# Sequence changes in a minibinder against 2-phospho-L-lactate guanylyltransferase

The target was 2-phospho-L-lactate guanylyltransferase from Actinomycetota.

Target sequence: MTHSIAVLIPVKSFADAKHRLAEVMGANERAALARNMAETVIAAAAPLPVTVVCDDQQVADWATGQGAAVVWADQPGLNAAVQCGVTALAAQGVAQVVVAHGDLPRATQLAPCAEFVGVTLVPDRHNDGTPVAVVPAEAGFVFAYGPGSYAKHVAEAERLGLPWRSLRDPDLGHDVDEPDDLEGAGL

Starting binder sequence: NDKNKRYFEIALYIKDGKYILEISYFKGDEELAFAKFTIKPKDFSYERLIRLINETMAIMRKR

Folding the sequences together gives this model.
């Protein structure tokens, strides 16, 4: 049976995770934090199927243990990994892809993000990043993660002539990348 | 309870020969969601427009 909606989570090496937290956390603590947050995001995806896109064997083994499918990213960088994962899911017949970052410790439910037909963009609390983006798998949506990604993703939905919505969710919009983000994360 | 009042603002206008439908969902002064549709004239009808508005509002109202 083909899944209409799937969650895609790009996950980097846990050993090299969250370098910006190095001033407040040791390497083992950062790896454990990254893994725990990714597990929280996987749990928030239920009942949707999860695919992890990665380029690290330890992450691939971990993802399989979590019950997720694995797509290997053959090019470096977040944008390339997400494009690769979306392409793979489209080839499997997935109609909508929920792309969720793995560093959302307050995430509880991702499925409602996919209820809108079109593009759904969940901005972070600064209206800068895009912790969650839902796109039609075959639309040719070009991801632009990095500074200002939310506005760039709005422009991409407009370029493609797709219906789109912004969805403000304080929990999904709380990603953890810098020491200040730890406050309010429940960690 | 104006800070807890939930409401929609709906705009329909023409830009570049196409109908633009915008739906905003608010709680007080806070925008909880925004949606935008571009509708080609060949696809436009009042029946389809009303259906689209109602479906979108039903999704947004779950917030």
């Amino acid at each position: 049976m083909t899944h209409s909606i799937a969650v895609l989570i790009p996950v980097k090496s846990f050993a090299d995770a969250k370098h910006r937290l190095a001033e407040v956390m040791g390497a083992n603590e950062r790896a454990a934090l990254a893994r725990n947050m990714a597990e929280t995001v996987i749990a928030a995806a239920a009942p949707l199927p999860v695919t992890v896109v990665c380029d690290d064997q330890q992450v691939a083994d971990w993802a399989t243990g979590q019950g997720a499918a694995v797509v290997w990213a053959d090019q470096p960088g977040l944008n390339a990994a997400v494009q690769c994962g979306v392409t793979a899911l489209a080839a499997q017949g997935v109609a909508q892809v929920v792309v969720a970052h793995g560093d959302l410790p307050r995430a509880t439910q991702l499925a409602p993000c996919a209820e809108f037909v079109g593009v759904t963009l969940v901005p972070d609390r600064h209206n800068d990043g895009t912790p969650v983006a839902v796109v039609p798998a075959e639309a040719g949506f070009v991801f632009a993660y990095g500074p200002g990604s939310y506005a760039k993703h709005v422009a991409e939905a407009e370029r493609l002539g797709l219906p789109w919505r912004s969805l403000r969710d304080p929990d999904l919009g709380h990603d953890v990348d810098e020491p200040d983000d730890l406050e309010g994360a429940g960690l | 309870n104006d800070k807890n009042k939930r409401y929609f603002e709906i705009a329909l206008y023409i830009k570049d020969g196409k109908y633009i439908l915008e739906i905003s969902y608010f709680k007080g002064d806070e925008e909880l969601a925004f949606a935008k549709f571009t509708i080609k004239p060949k696809d436009f009808s009042y029946e389809r427009l009303i259906r689209l508005i109602n479906e979108t509002m039903a999704i947004m109202r779950k917030r």

All structures were predicted, and every statement about binding rests on a computed assessment of their interfaces, with nothing measured.

## R63->F

The R63->F mutant ranked about level with the starting design, which remained the incumbent. R63, the binder's last residue, had rested against target L167 and formed a salt bridge with target D169. Phenylalanine kept only the L167 contact, while a new salt bridge appeared between binder E31 and target R168. The bridge to D169 was apparently either dispensable or compensated for.

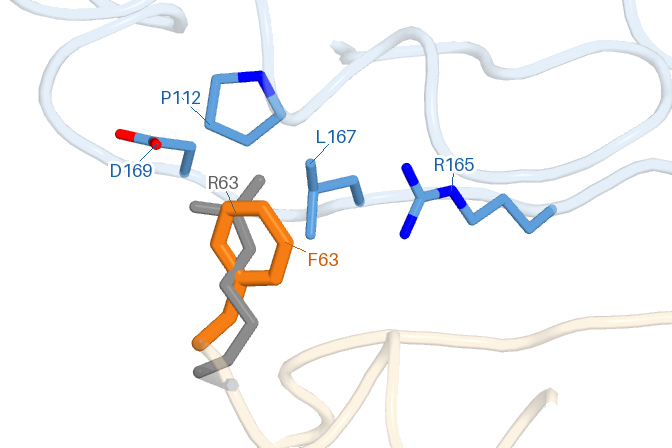
R63->F, with the old side chain in gray, the new one in orange and target residues P112, R165, L167 and D169 in blue. Throughout, dashed lines are the polar contacts of just the one model drawn; the discussion ignores those that don't recur across predictions.

## F34->D

F34->D was expected to be a far weaker binder than the incumbent. F34, in the binder's third strand, had laid its ring against target W164 and made a backbone hydrogen bond with target S166. With aspartate there, the binder could not be placed reliably on the target. A short, charged side chain was probably a poor substitute for a ring beside the tryptophan.

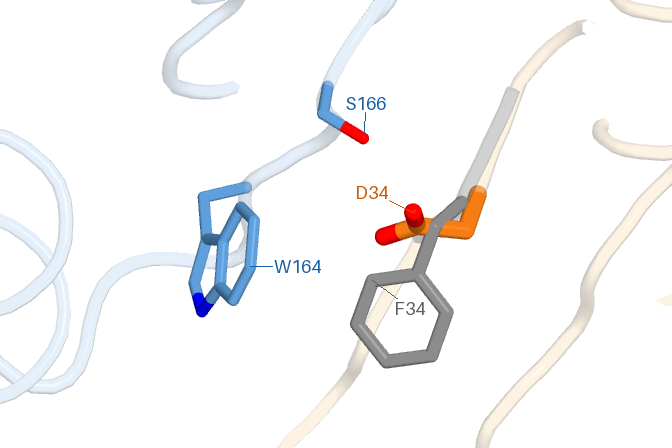
F34->D beside target W164 and S166, with the mutant superimposed on the earlier design's pose.

## E9->I

E9->I came out ahead in the prediction and became the incumbent. Position 9 lay in the binder's first strand, and neither glutamate nor isoleucine made a lasting contact with the target, so the contacts did not explain the gain. Isoleucine generally favors strands and may have steadied the binder's own sheet.

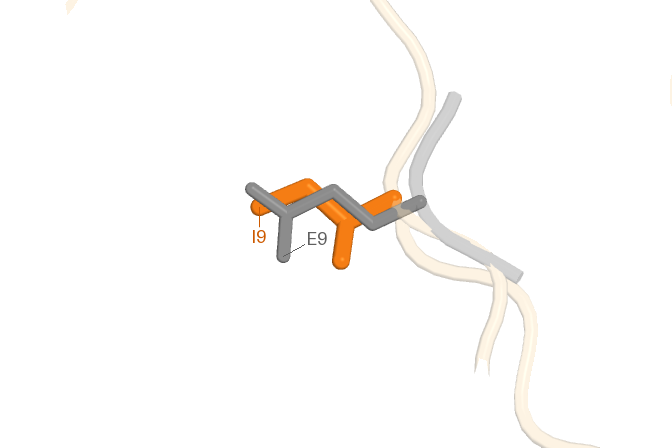
E9->I, with no target residue near enough to be drawn.

## F8->I/M57->V

The double mutant F8->I/M57->V ranked higher than the incumbent, and both changes were carried forward alongside E9->I. Binder position 8, in the first strand, and position 57, in the helix, had no consistent target partner before or after. Any benefit presumably arose within the binder's fold, and it could not be assigned to either change alone.

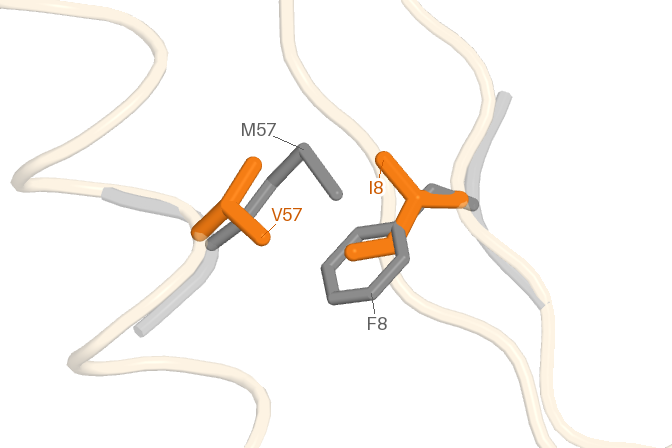
F8->I/M57->V, with no target residue close enough to appear.

## R63->Q

R63->Q left the ranking essentially unchanged and was not adopted. In the incumbent, binder R63 touched target L167, hydrogen-bonded to the backbone of R168 and paired with D169. Glutamine retained only the L167 contact. Elsewhere, binder F34 gained a backbone hydrogen bond to target S166, and binder I59 met target F116. As with phenylalanine, the arginine's polar contacts seemed replaceable.

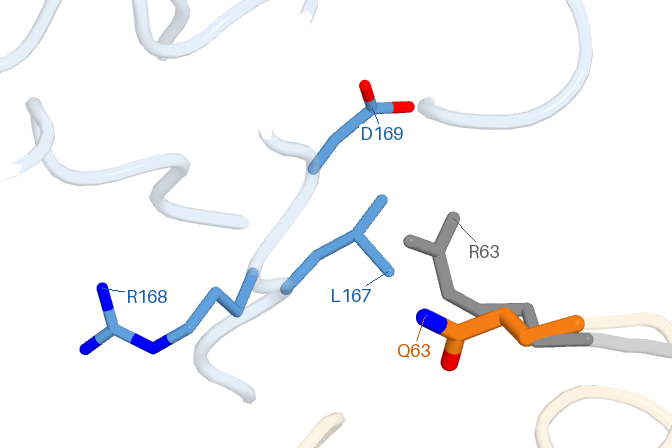
R63->Q near target L167, R168 and D169.

## L32->F

L32->F came out far behind in the prediction. Binder L32, in the third strand, was joined to target R168 by a hydrogen bond between their backbones. Phenylalanine preserved that bond, and binder I59 gained a contact with target F116, so the contacts gave no clear reason for the large drop. The rigid ring may have been difficult to accommodate at this end of the strand pairing.

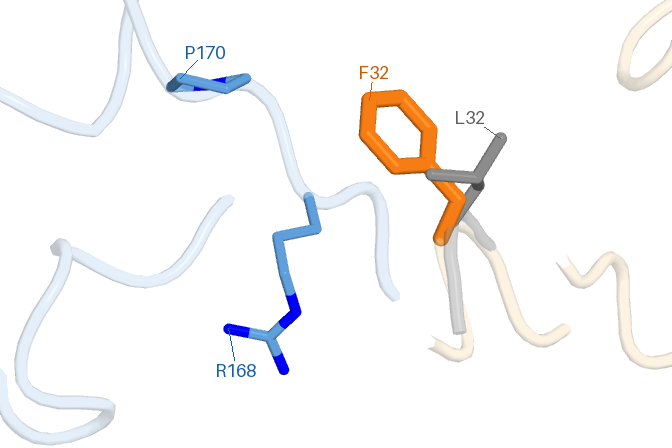
L32->F near target R168 and P170.

## L32->M

With L32->M, predicted binding was about the same as the incumbent's, and leucine stayed. The backbone hydrogen bond to target R168 again persisted. Since all three residues made this bond, the side chain probably accounted for the difference, with flexible methionine fitting the space of leucine where an aromatic ring did not.

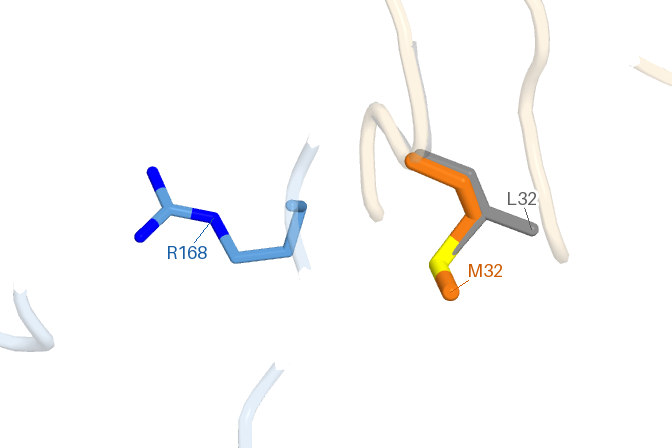
L32->M beside target R168.

## E30->A/K62->E

The E30->A/K62->E mutant ranked lower than the incumbent. Binder E30, in the third strand, had only grazed target R168, and alanine made no persistent contact. In the binder's helix, K62 had formed a salt bridge with target E115, whereas glutamate brought two negative charges together. The charge reversal was the likelier cause of the loss, although neither change was tested alone.

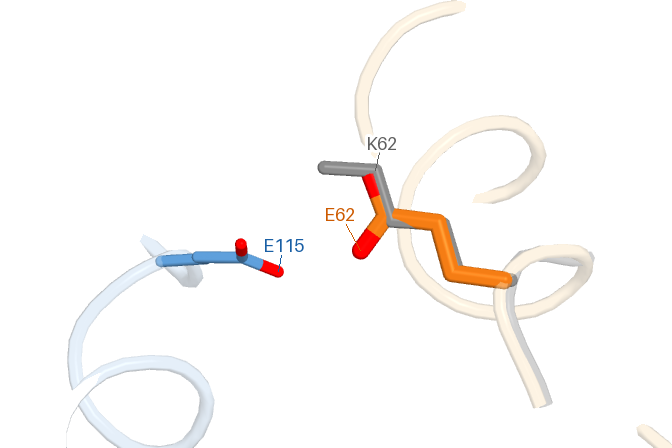
The K62->E change beside target E115.

## K62->Y

A much weaker binder was predicted for K62->Y. The lysine's salt bridge with target E115 disappeared, and tyrosine found no stable partner on the target. Both replacements at this position thus suggested that a positive charge opposite E115 mattered. The contacts did not explain why tyrosine cost more than the double mutant containing glutamate.

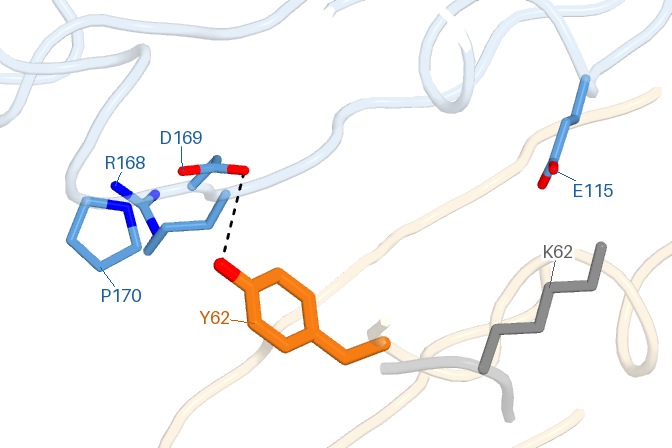
K62->Y with target E115, R168, D169 and P170.

## F37->N

F37->N ranked far lower than the incumbent. From the binder's third strand, F37 had nestled against both F116 and P163 of the target, but asparagine reached only P163. Phenylalanine and proline present a largely nonpolar surface, which a small polar amide probably covered poorly.

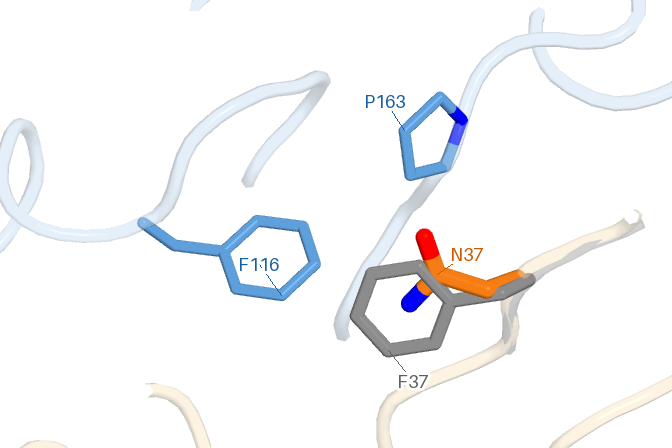
F37->N beside target F116 and P163.

## F34->I

The F34->I mutant came out behind in the prediction. Isoleucine maintained the backbone hydrogen bond with target S166 but lost the ring's contact with target W164, and binder K36 no longer lay against target E158. The loss was milder than with aspartate, suggesting that a hydrophobic, strand-favoring residue did part of the job while the broad ring was needed to reach W164.

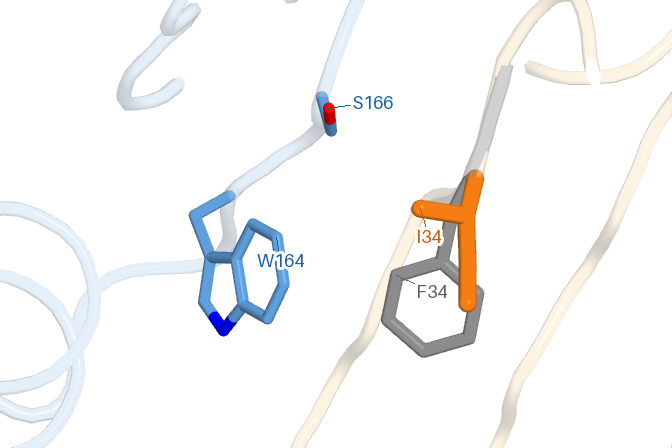
F34->I beside target W164 and S166.

## A33->L

A33->L was expected to be a much weaker binder. Binder A33, in the third strand, had made only glancing contact with target S166 and L167. Leucine instead lay against target D169, and the binder adopted a different pose. The larger nonpolar side chain may not have suited the original site, displacing the binder from it.

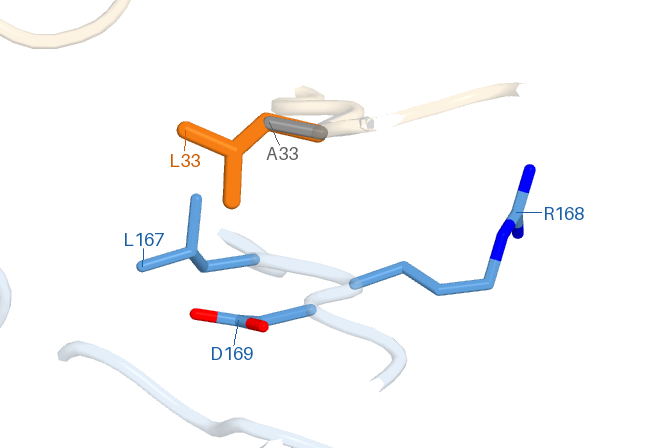
A33->L near target L167, R168 and D169, with the old binder superimposed on the new pose.

## E31->K

E31->K fell far behind the incumbent in the prediction. Binder E31, also in the third strand, had merely brushed target S166 and R168, yet the lysine mutant had no dependable position on the target. Such light contacts did not account for the size of the effect. Repulsion was a plausible cause, because the change put a positive charge in the neighborhood of R168.

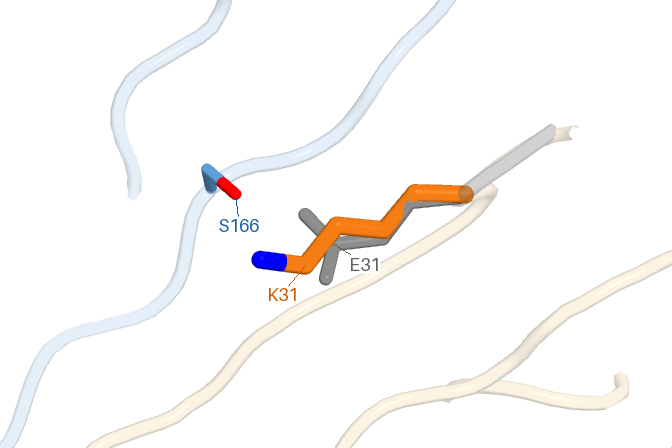
E31->K near target S166, with the mutant overlaid on the earlier design's pose.

## K36->I

The K36->I mutant ranked far lower. Binder K36, in the third strand, had lain along target E158 and W164, forming a salt bridge with the former and a backbone hydrogen bond with the latter. With isoleucine, the prediction yielded no trustworthy arrangement of the complex. Lysine probably suited the site because its long hydrocarbon stem could rest on the tryptophan while its charged tip reached the glutamate.

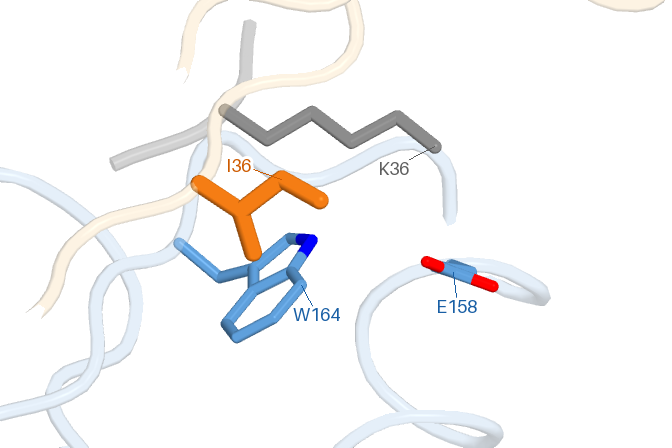
K36->I beside target E158 and W164.

## A33->D

A33->D was expected to be a stronger binder and became the incumbent. Where alanine had scarcely reached the target, aspartate formed a salt bridge with target R165. Binder A35 lost its contact with R165, and binder R63 lost its bridge to target D169 and sat close to the like charge of R165. The new charge pair apparently outweighed these costs. Set beside the leucine result, this suggested that the site accepted a residue larger than alanine if its chemistry complemented the arginine.

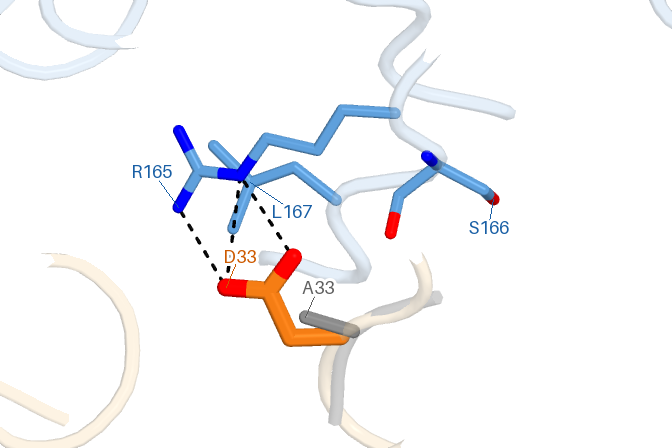
A33->D near target R165, S166 and L167.

## K36->I, repeated

Made in the incumbent that now carried D33, K36->I again came out far behind in the prediction. This time a pose was obtained, in which isoleucine kept both the packing and the backbone hydrogen bond with target W164 but lost all contact with E158. Binder D33, F34 and A35 gained contacts with target L167, S166 and R165, respectively, and binder R63 was no longer close to R165. None of this restored the ranking, which pointed to the E158 interaction as lysine's main contribution.

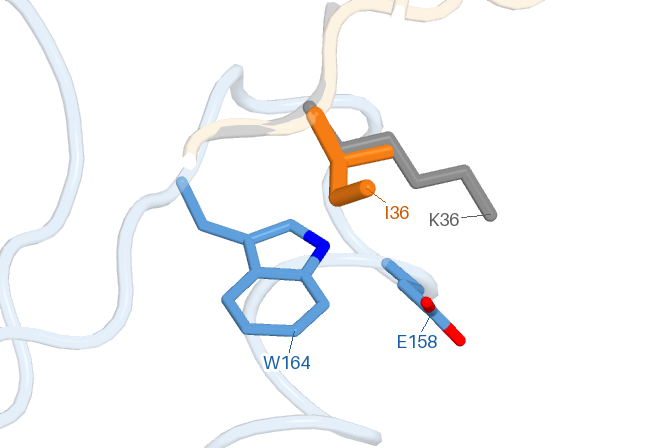
K36->I with target E158 and W164.

## D33->N

D33->N ranked lower, so aspartate was retained. Asparagine, similar in size but neutral, made only faint contact with target R165, S166 and L167 in place of the salt bridge. Binder A35 regained its contact with R165, and binder R63 left the vicinity of R165 and paired with target D169 again. The comparison suggested that aspartate's advantage lay in its charge more than its shape.

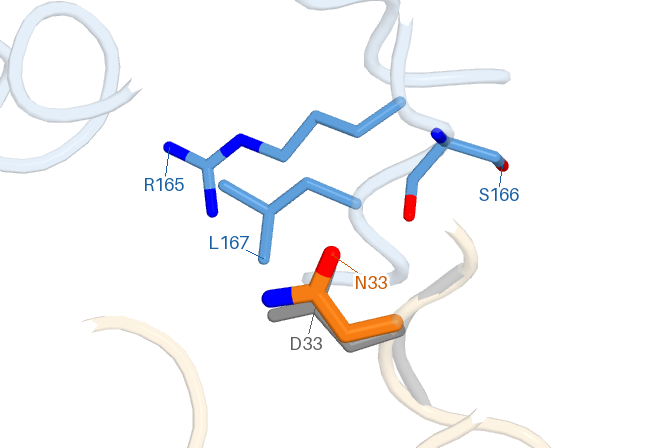
D33->N near target R165, S166 and L167.

## F34->I, repeated

F34->I was once more expected to be a weaker binder, now relative to the incumbent containing D33. Isoleucine kept the backbone hydrogen bond to target S166 and also leaned against that residue, while binder R63 moved clear of target R165. The contact with target W164 was missing in both F34->I mutants, supporting the inference that this aromatic packing mattered.

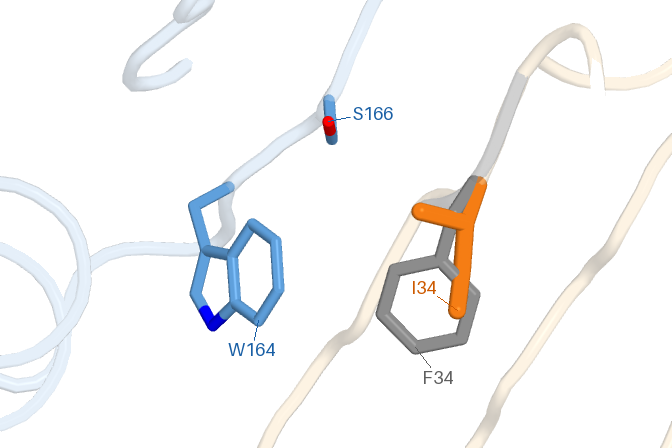
F34->I with target W164 and S166.

## F8->I/E9->I/A33->D/M57->V

The best design overall carried F8->I/E9->I/A33->D/M57->V. It ranked far higher than the starting design, and its interface was predicted with confidence. Of the changed residues, only D33 made a lasting contact with the target.

Final binder sequence: NDKNKRYIIIALYIKDGKYILEISYFKGDEELDFAKFTIKPKDFSYERLIRLINETVAIMRKR

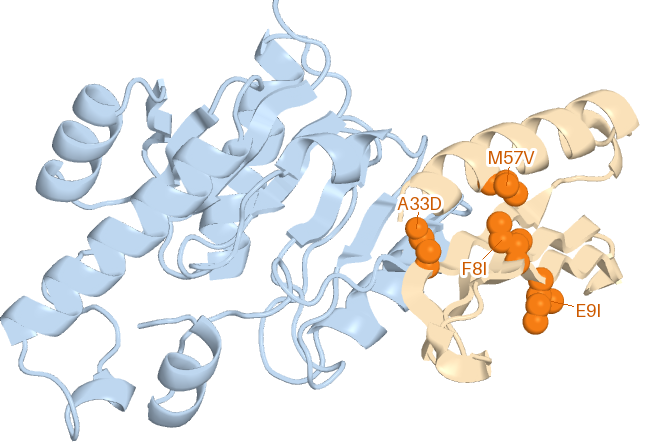
The whole final complex, with the target in pale blue, the binder in pale orange and the side chains that differ from the start as orange spheres.

## What the predictions favored against this target

The predictions favored a binder strand running alongside target residues 164 to 168, held by backbone hydrogen bonds from binder L32, F34 and K36 to target R168, S166 and W164, respectively. Aromatic side chains were preferred at binder position 34, against target W164, and at position 37, against target F116 and P163. Binder A35 and I59 also contacted F116 in the final design, although neither was varied.

Complementary charges surrounded this packing. The favored residues were aspartate at binder position 33 for target R165, lysine at 36 for target E158 and lysine at 62 for target E115. Position 32 accepted leucine or methionine, and position 63 tolerated phenylalanine or glutamine in the designs where they were tried. Beta-branched residues away from the interface, at position 9 and jointly at 8 and 57, were also favored, possibly because they supported the fold.

The changes to avoid, according to the predictions, were replacing the rings at binder positions 34 and 37 with smaller side chains, removing the positive charge at 36 or 62, and neutralizing the aspartate at 33. Lysine at 31, phenylalanine at 32 and leucine at 33 were strongly disfavored as well, even though the side chains they replaced had little or no contact with the target.